# Substitutions in a nanobody against the UPF0102 protein EV191_106127

The target is the UPF0102 protein EV191_106127 from Actinomycetota, possibly a single domain of it. The site comprises a helical face, the following loop and an adjoining strand. The binder is a 113-residue nanobody, numbered sequentially along its chain.

Target sequence: MVLTGNGQSGYNNILGERGELLAARHLRARGLTVLARNWRCSDGELDLVAGVADRLVVCEVKTRTGAAFGRPGEAVTAAKARRIRRLTSLWLANQRASWNGVRFDVIEILLSAGEPPRITHHEDVF

Starting nanobody: EVQLVESGGGVVQPGGSLRLSCVASRIDIRLLTTAWYRQTPGNQRDWLATIYTNDRTEYADSVKGRFTVSRDNAKNTVYLQMNSLRPEDTALYYCRDIIYNYWGQGTLVTVSS

Predicted starting complex, target first:
């Protein structure tokens, strides 16, 4: 299984950074504005924060390689969802813009040797 | 089950004041990003004000200077103080948590002479 973009090893950091860049490009191609990448505070990190119209879209990015090809993405746990919501509240509190709602997405990035990246975007997953 | 319950609506003359309450149950109000909306028949809900977890507040231009949002953590309640009310403020008023998307059932405010 692929670690999140916050992995501590050098290889996992490089993999996570590539996945996040691909996810950001994917969001922009779909008309979203990327507002933050790897936003950190003492309580944790948000992978991608994006907007469209007055709606905020917070995306967890999962990047993987290898034999897990084709497997469905694992669901975000209740504990992880609570943390992401808490971090989103902190992010919102420090912004100057107003938002009329938040959507939480998961973007899966599969990197395979010799093939283009495969992106699976799950909208409104929690 | 988390619930938000609005109260404090009623009938008031133009130029008058009302304070609406939004009481949260089964969740600490300090964890919520609470917003007020209003709705007239046949229209979408209009955003009015938001209070964030750090007490920063924002207001729609139509109510800025007349409405004030605040939070009382001890009572697990967010308030909307409405001053200098006008007939166009007549509406059903809702509180909502933007992150968790919890809505109240609404409280009716009527401003008429």
């Amino acid at each position: 299984m692929v670690l999140t973009g916050n992995g501590q090893s050098g290889y996992n950091n490089i993999l996570g950074e590539r996945g996040e860049l691909l996810a950001a490009r994917h969001l922009r191609a779909r008309g979203l504005t990327v507002l933050a990448r790897n936003w950190r505070c003492s309580d944790g990190e948000l992978d991608l924060v994006a907007g469209v119209a007055d709606r905020l879209v917070v995306c967890e990015v999962k990047t993987r390689t290898g034999a897990a090809f084709g497997r469905p993405g694992e669901a975000v746990t209740a504990a992880k969802a609570r943390r992401i919501r808490r971090l989103t509240s902190l992010w919102l509190a420090n912004q100057r813009a107003s938002w009329n709602g938040v959507r939480f997405d998961v973007i899966e990035i599969l990197l395979s040797a010799g093939e283009p990246p495969r992106i699976t975007h799950h909208e409104d997953v929690f | 089950e988390v619930q938000l319950v609005e109260s404090g609506g009623g009938v008031v003359q133009p130029g008058g004041s009302l304070r609406l309450s939004c009481v949260a149950s089964r969740i600490d109000i300090r964890l919520l990003t609470t917003a007020w909306y209003r709705q007239t028949p046949g229209n979408q809900r209009d955003w009015l004000a938001t209070i964030y977890t750090n007490d920063r507040t924002e207001y729609a231009d139509s109510v800025k200077g007349r409405f004030t949002v605040s939070r009382d953590n001890a009572k697990n309640t967010v308030y909307l103080q409405m001053n200098s009310l006008r007939p166009e403020d007549t509406a059903l008023y809702y509180c909502r948590d933007i992150i968790y998307n919890y809505w109240g059932q609404g409280t009716l405010v009527t401003v008429s002479s």

Initially, the nanobody's CDR2 meets target L92 to S98, while CDR3 spans the target's helix at R85, loop at N100 and strand at F104. All structures and outcomes here are model predictions, untested by experiment. Each mutant is compared with the template, the best design so far, and its substitutions are discarded unless it replaces that template. Substitutions always refer to the nanobody.

## T33L and Y100N

T33L with Y100N lowers predicted affinity sharply. In the template, T33 grazes target S89 and Y100 lies against target R85. The mutant cannot be placed reliably; losing an aromatic ring beside arginine may contribute.

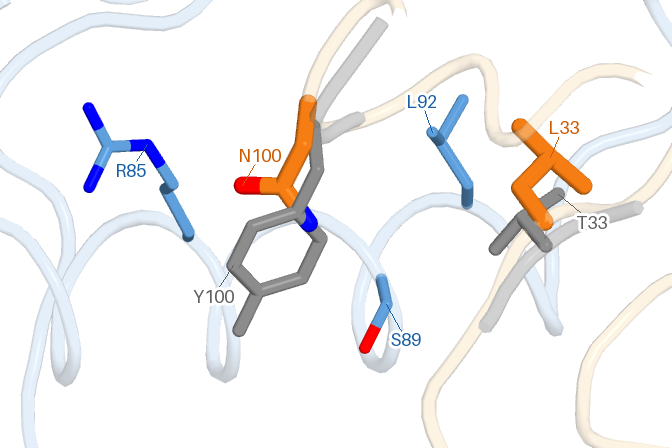
T33L and Y100N near target R85, S89 and L92, with old side chains gray, new ones orange and target residues blue. The close-ups each come from a single predicted structure, whose polar contacts are dashed; the text follows the consensus of the predictions, so the two can differ.

## T33S and I99Y

With T33S and I99Y, predicted binding is much weaker, and no dependable complex emerges. CDR3's I99 originally nestles among target R85, T88, L92 and F104, where tyrosine may be too bulky.

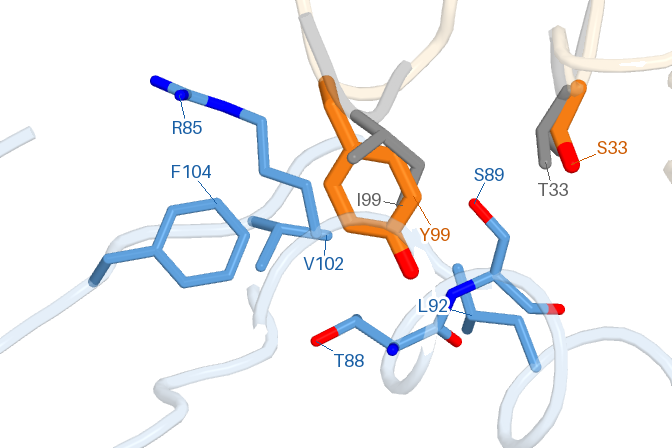
I99Y and T33S, overlaid on the template pose, near target T88, S89 and F104.

## T33N, R56Y and Y100F

Combining T33N, R56Y and Y100F is computed to be highly unfavorable. The binding mode becomes uncertain. Tyrosine is unlikely to reproduce the hydrogen bonds from CDR2's R56 to the backbone of target L92, A93 and Q95, though any of the substitutions could be responsible.

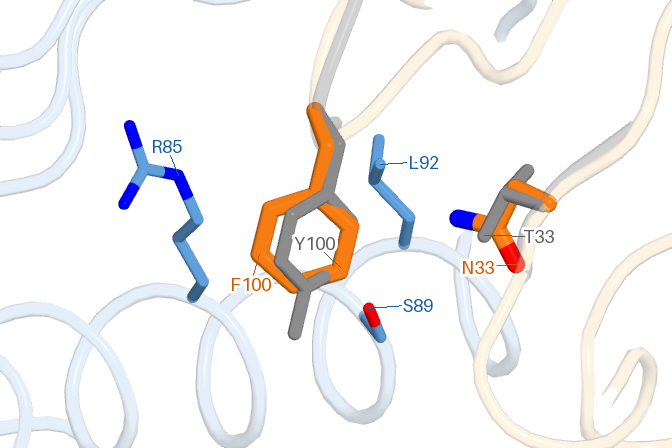
Y100F and T33N, overlaid on the template pose, near target R85, S89 and L92.

## R96Q and I99F

The R96Q and I99F mutant comes out far behind in the prediction, without a trustworthy placement. It alters the nanobody's hydrogen-bond donor to target N100 and again puts a ring at position 99, consistent with limited room there.

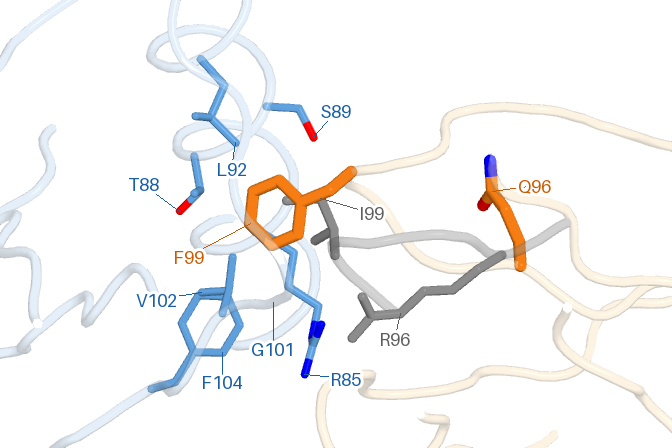
I99F and R96Q near target T88, L92, G101 and F104.

## T33V and R96K

Predicted affinity rises with T33V and R96K, and this mutant becomes the template. Valine, shaped like threonine but nonpolar, rests more firmly against target S89, while K96 hydrogen-bonds to the backbone of target N100.

Nanobody I99 loses target L92, but its neighbor I98 gains contact with target N100. Nanobody I98 and N101 also form hydrogen bonds to the backbone of target V102. Closer pairing with this strand may explain the gain, which neither substitution can claim alone.

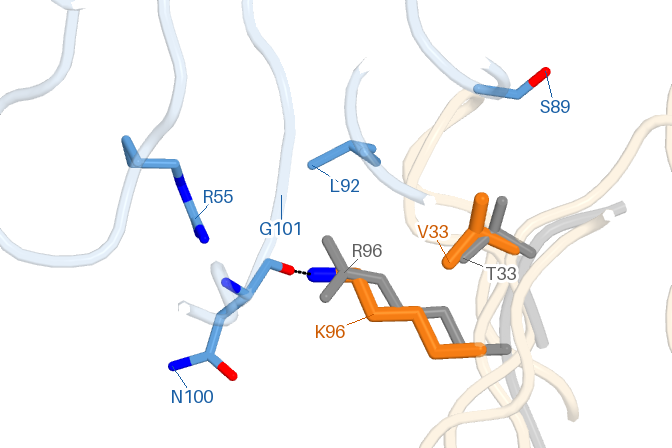
R96K and T33V near target S89, N100 and G101.

## N54H, R56T and Y100V

Together, N54H, R56T and Y100V are predicted to weaken binding greatly. No reliable pose results. The template's N54 and R56 hydrogen-bond to the target backbone around A93, at the helix end, and their replacements may lack the geometry or reach.

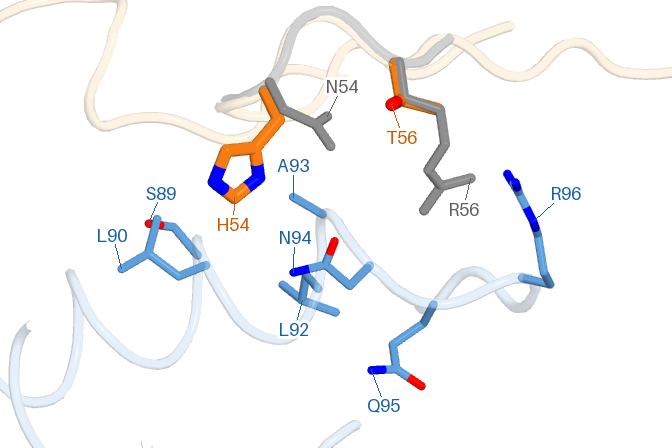
R56T and N54H, overlaid on the template pose, near target L92, A93 and Q95.

## R30D and R56Q

Predicted binding is weaker with R30D and R56Q. CDR1 position 30 makes no lasting contact in either form. Q56 only brushes target A93, giving up arginine's backbone hydrogen bonds. That loss is the likelier cause, and new contact between nanobody V33 and target L92 apparently does not compensate.

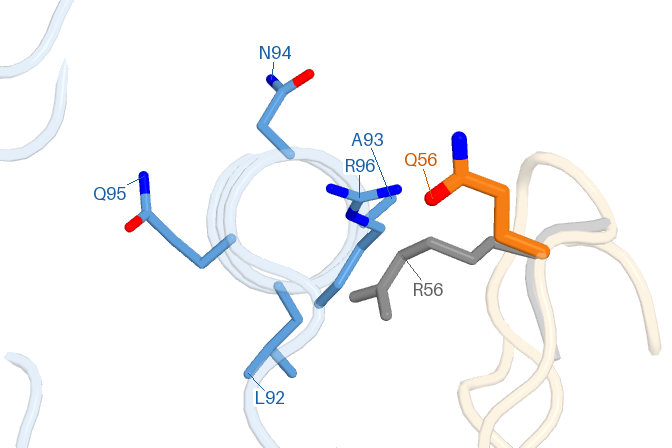
R56Q near target L92, A93 and Q95.

## T53V, E58N and I99V

The T53V, E58N and I99V mutant comes out ahead in the prediction and is the new template. In CDR2, V53 settles against target S89 and L90, which threonine merely skimmed. N58 hydrogen-bonds to target S98, where the template's glutamate had only marginal contact. V99 keeps target R85, T88 and S89 and adds F104. Any of these could contribute.

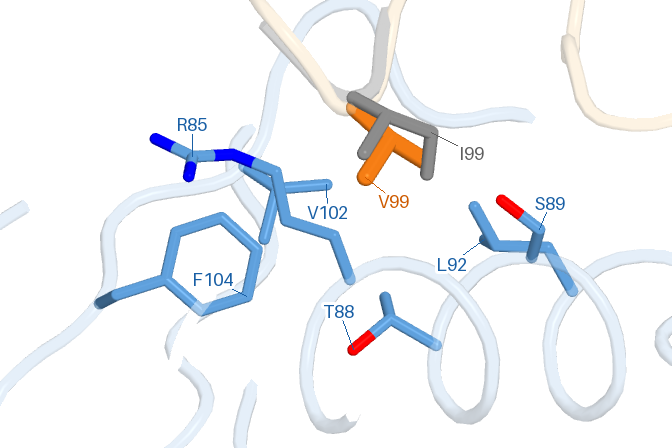
I99V near target R85, T88, S89 and F104.

## Y52F, N54H and I98L

Predicted affinity falls steeply with Y52F, N54H and I98L. F52 retains target L92 and A93, but H54 loses the hydrogen bond and packing with A93, only grazing target L90. L98 keeps its backbone bond to target V102 but leaves G101, and nanobody V99 leaves target T88. These losses seem to outweigh a new hydrogen bond from the backbone of nanobody L31 to target S89.

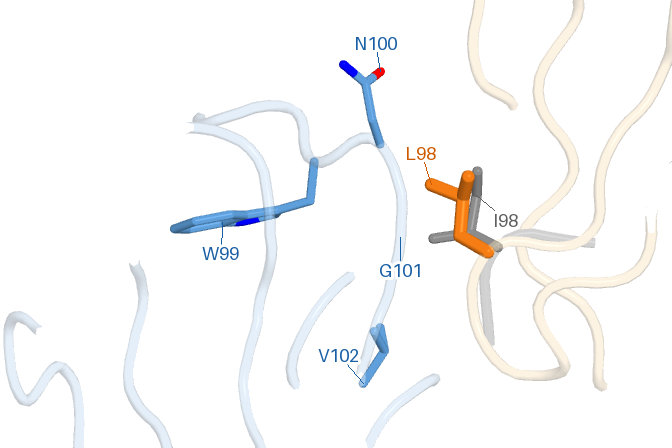
I98L near target N100, G101 and V102.

## Y52W, R56P and Y100N

Introducing Y52W, R56P and Y100N makes predicted binding far weaker and leaves the pose unresolved. Proline cannot donate R56's hydrogen bonds to target A93 and Q95. Tryptophan may also crowd target L92, while asparagine removes the ring beside target R85.

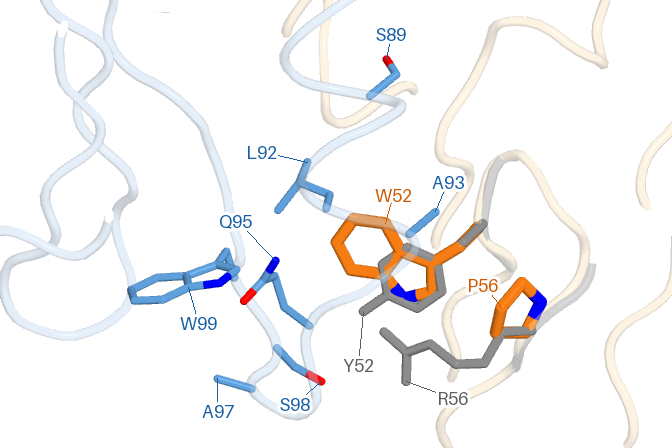
Y52W and R56P, overlaid on the template pose, near target L92, A93 and Q95.

## V53I and Y100F

V53I with Y100F is computed to be strongly unfavorable. I53 still touches target S89 and L90, and F100 still touches target R85, so the contacts do not explain the result.

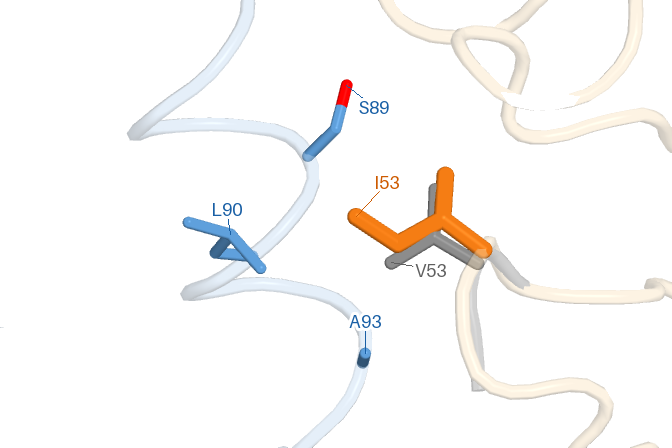
V53I near target S89, L90 and A93.

## L31P and Y52L

L31P and Y52L lower predicted affinity. P31 loses leucine's faint contact with target R86 and S89, and L52 reaches target A93 but no longer L92. Nanobody N58 loses its hydrogen bond to target S98, and V99 its contact with target T88, suggesting a broader loosening.

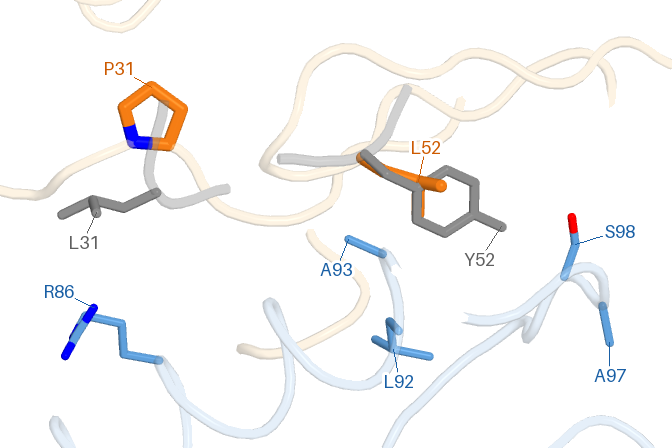
Y52L and L31P near target R86, L92 and A93.

## L31G, V33L and Y52H

The mutant carrying L31G, V33L and Y52H falls far behind in the prediction and has no credible pose. Leucine may be too large beside target S89, as in the earlier T33L mutant, and histidine may cover target L92 and A93 less well than tyrosine.

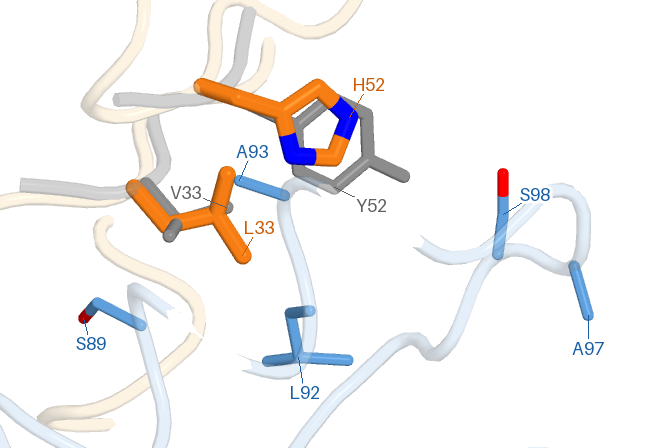
Y52H and V33L near target S89, L92 and A93.

## R30P and L32W

R30P and L32W are predicted to strengthen binding, and both enter the template. In CDR1, L32 had no persistent contact, whereas W32 lies across target R82, R85, R86 and S89. Its broad ring suits arginine's flat charged group and aliphatic stem, and probably matters more than P30, which just skims target R82. The gain comes although nanobody N54 loses its hydrogen bond to target A93 and V99 leaves target F104.

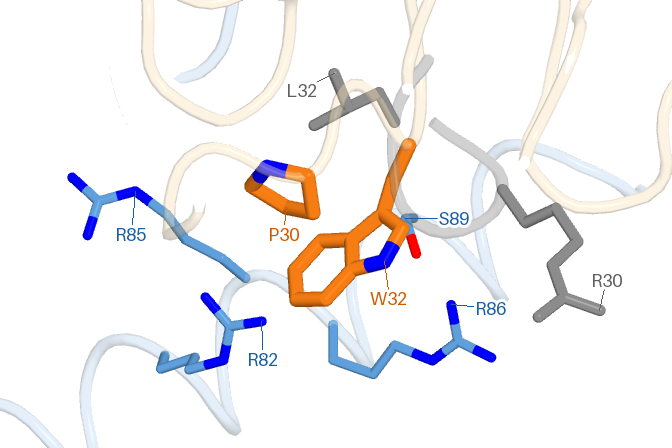
L32W and R30P near target R82, R85, R86 and S89.

## W32L, N58E and V99I

With W32L, N58E and V99I, predicted affinity drops heavily. L32 touches only target S89, abandoning the arginines. E58 keeps the hydrogen bond to target S98, while I99 gains target F104 but loses a backbone hydrogen bond to target R85. Uncovering the arginines is a plausible cause.

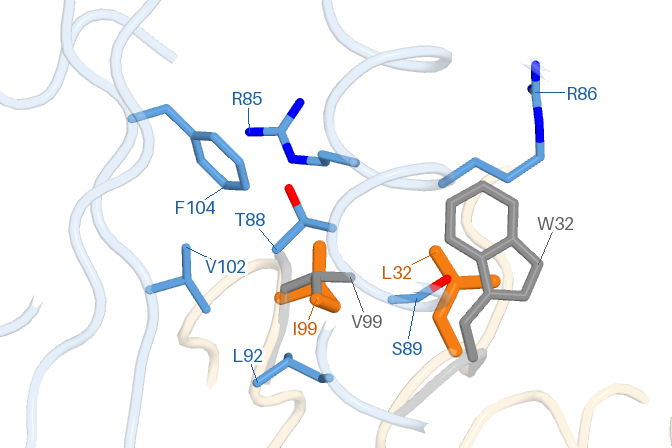
V99I and W32L near target R85, R86, S89 and F104.

## V33T and Y52G

Predicted binding weakens with V33T and Y52G. T33 touches target L92 in place of S89, and glycine forfeits tyrosine's packing against target L92 and A93. Nanobody R56 also loses its hydrogen bond to target Q95, hinting that the ring helps position CDR2.

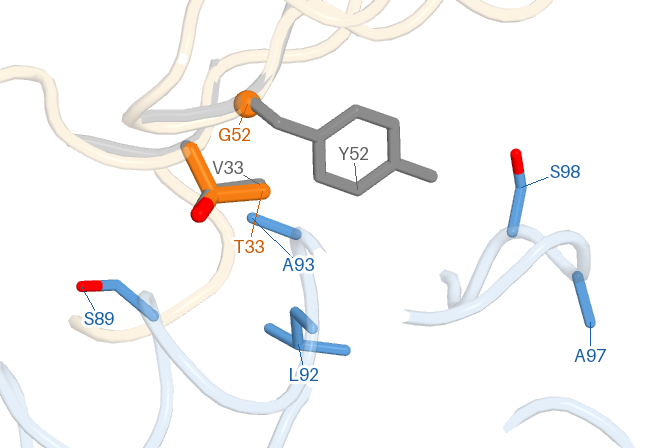
V33T and Y52G near target S89, L92 and A93.

## I29V, W32L and V99I

I29V, W32L and V99I together are computed to be unfavorable. CDR1 position 29 has no sustained contact before or after. L32 again loses the target's arginines, and I99 again trades the bond to target R85 for contact with F104. The penalty is milder than with N58E, which suggests that asparagine suits position 58 better.

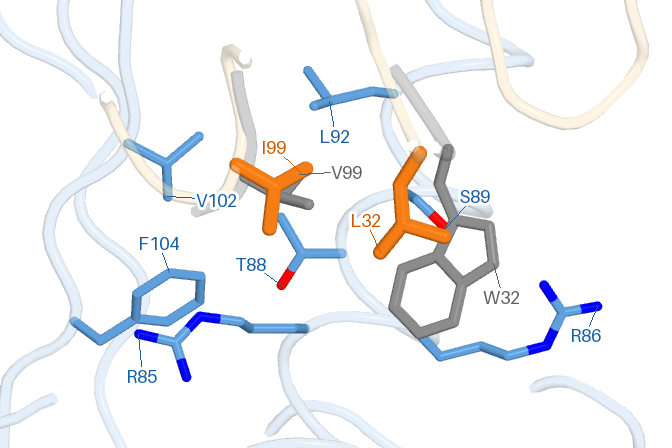
V99I and W32L near target R85, R86, T88 and S89.

## What the target wants from a binder

The best design carries R30P, L32W, T33V, T53V, E58N, R96K and I99V. Its predicted binding is much stronger than the starting nanobody's, and its interface is modelled with confidence.

Final nanobody: EVQLVESGGGVVQPGGSLRLSCVASRIDIPLWVTAWYRQTPGNQRDWLATIYVNDRTNYADSVKGRFTVSRDNAKNTVYLQMNSLRPEDTALYYCKDIVYNYWGQGTLVTVSS

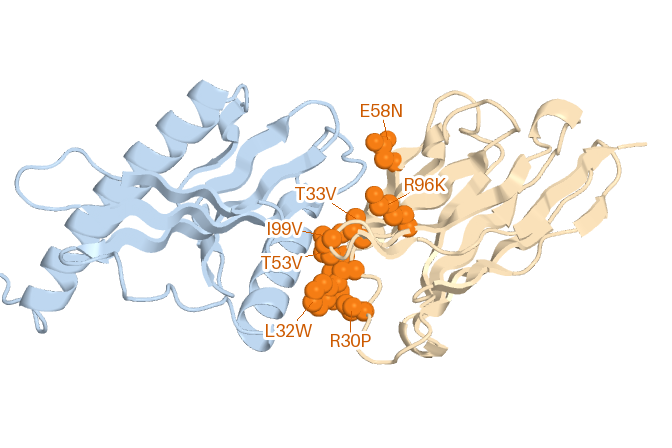
The final complex, with the target pale blue, the nanobody pale orange and side chains differing from the start as orange spheres.

Along the helix, the predictions favor aromatic cover for the target's arginines, supplied by nanobody W32 and Y100, the latter also hydrogen-bonding to target R82. Around target T88, S89 and L90, they favor compact nonpolar side chains: valine at nanobody positions 33, 53 and 99.

At the helix end, they favor nanobody Y52 and N54 against target A93, with the long donor R56 reaching the backbone of target A93 and Q95. The target's loop and strand take hydrogen bonds: nanobody N58 to S98, framework Y37 and K96 to N100, and I98 and N101 to V102.

The predictions argue against rings at nanobody position 99, leucine at 33, a smaller residue at 32, and replacing Y52, N54, R56 or Y100. Because every mutant combines substitutions, these individual preferences remain inferences.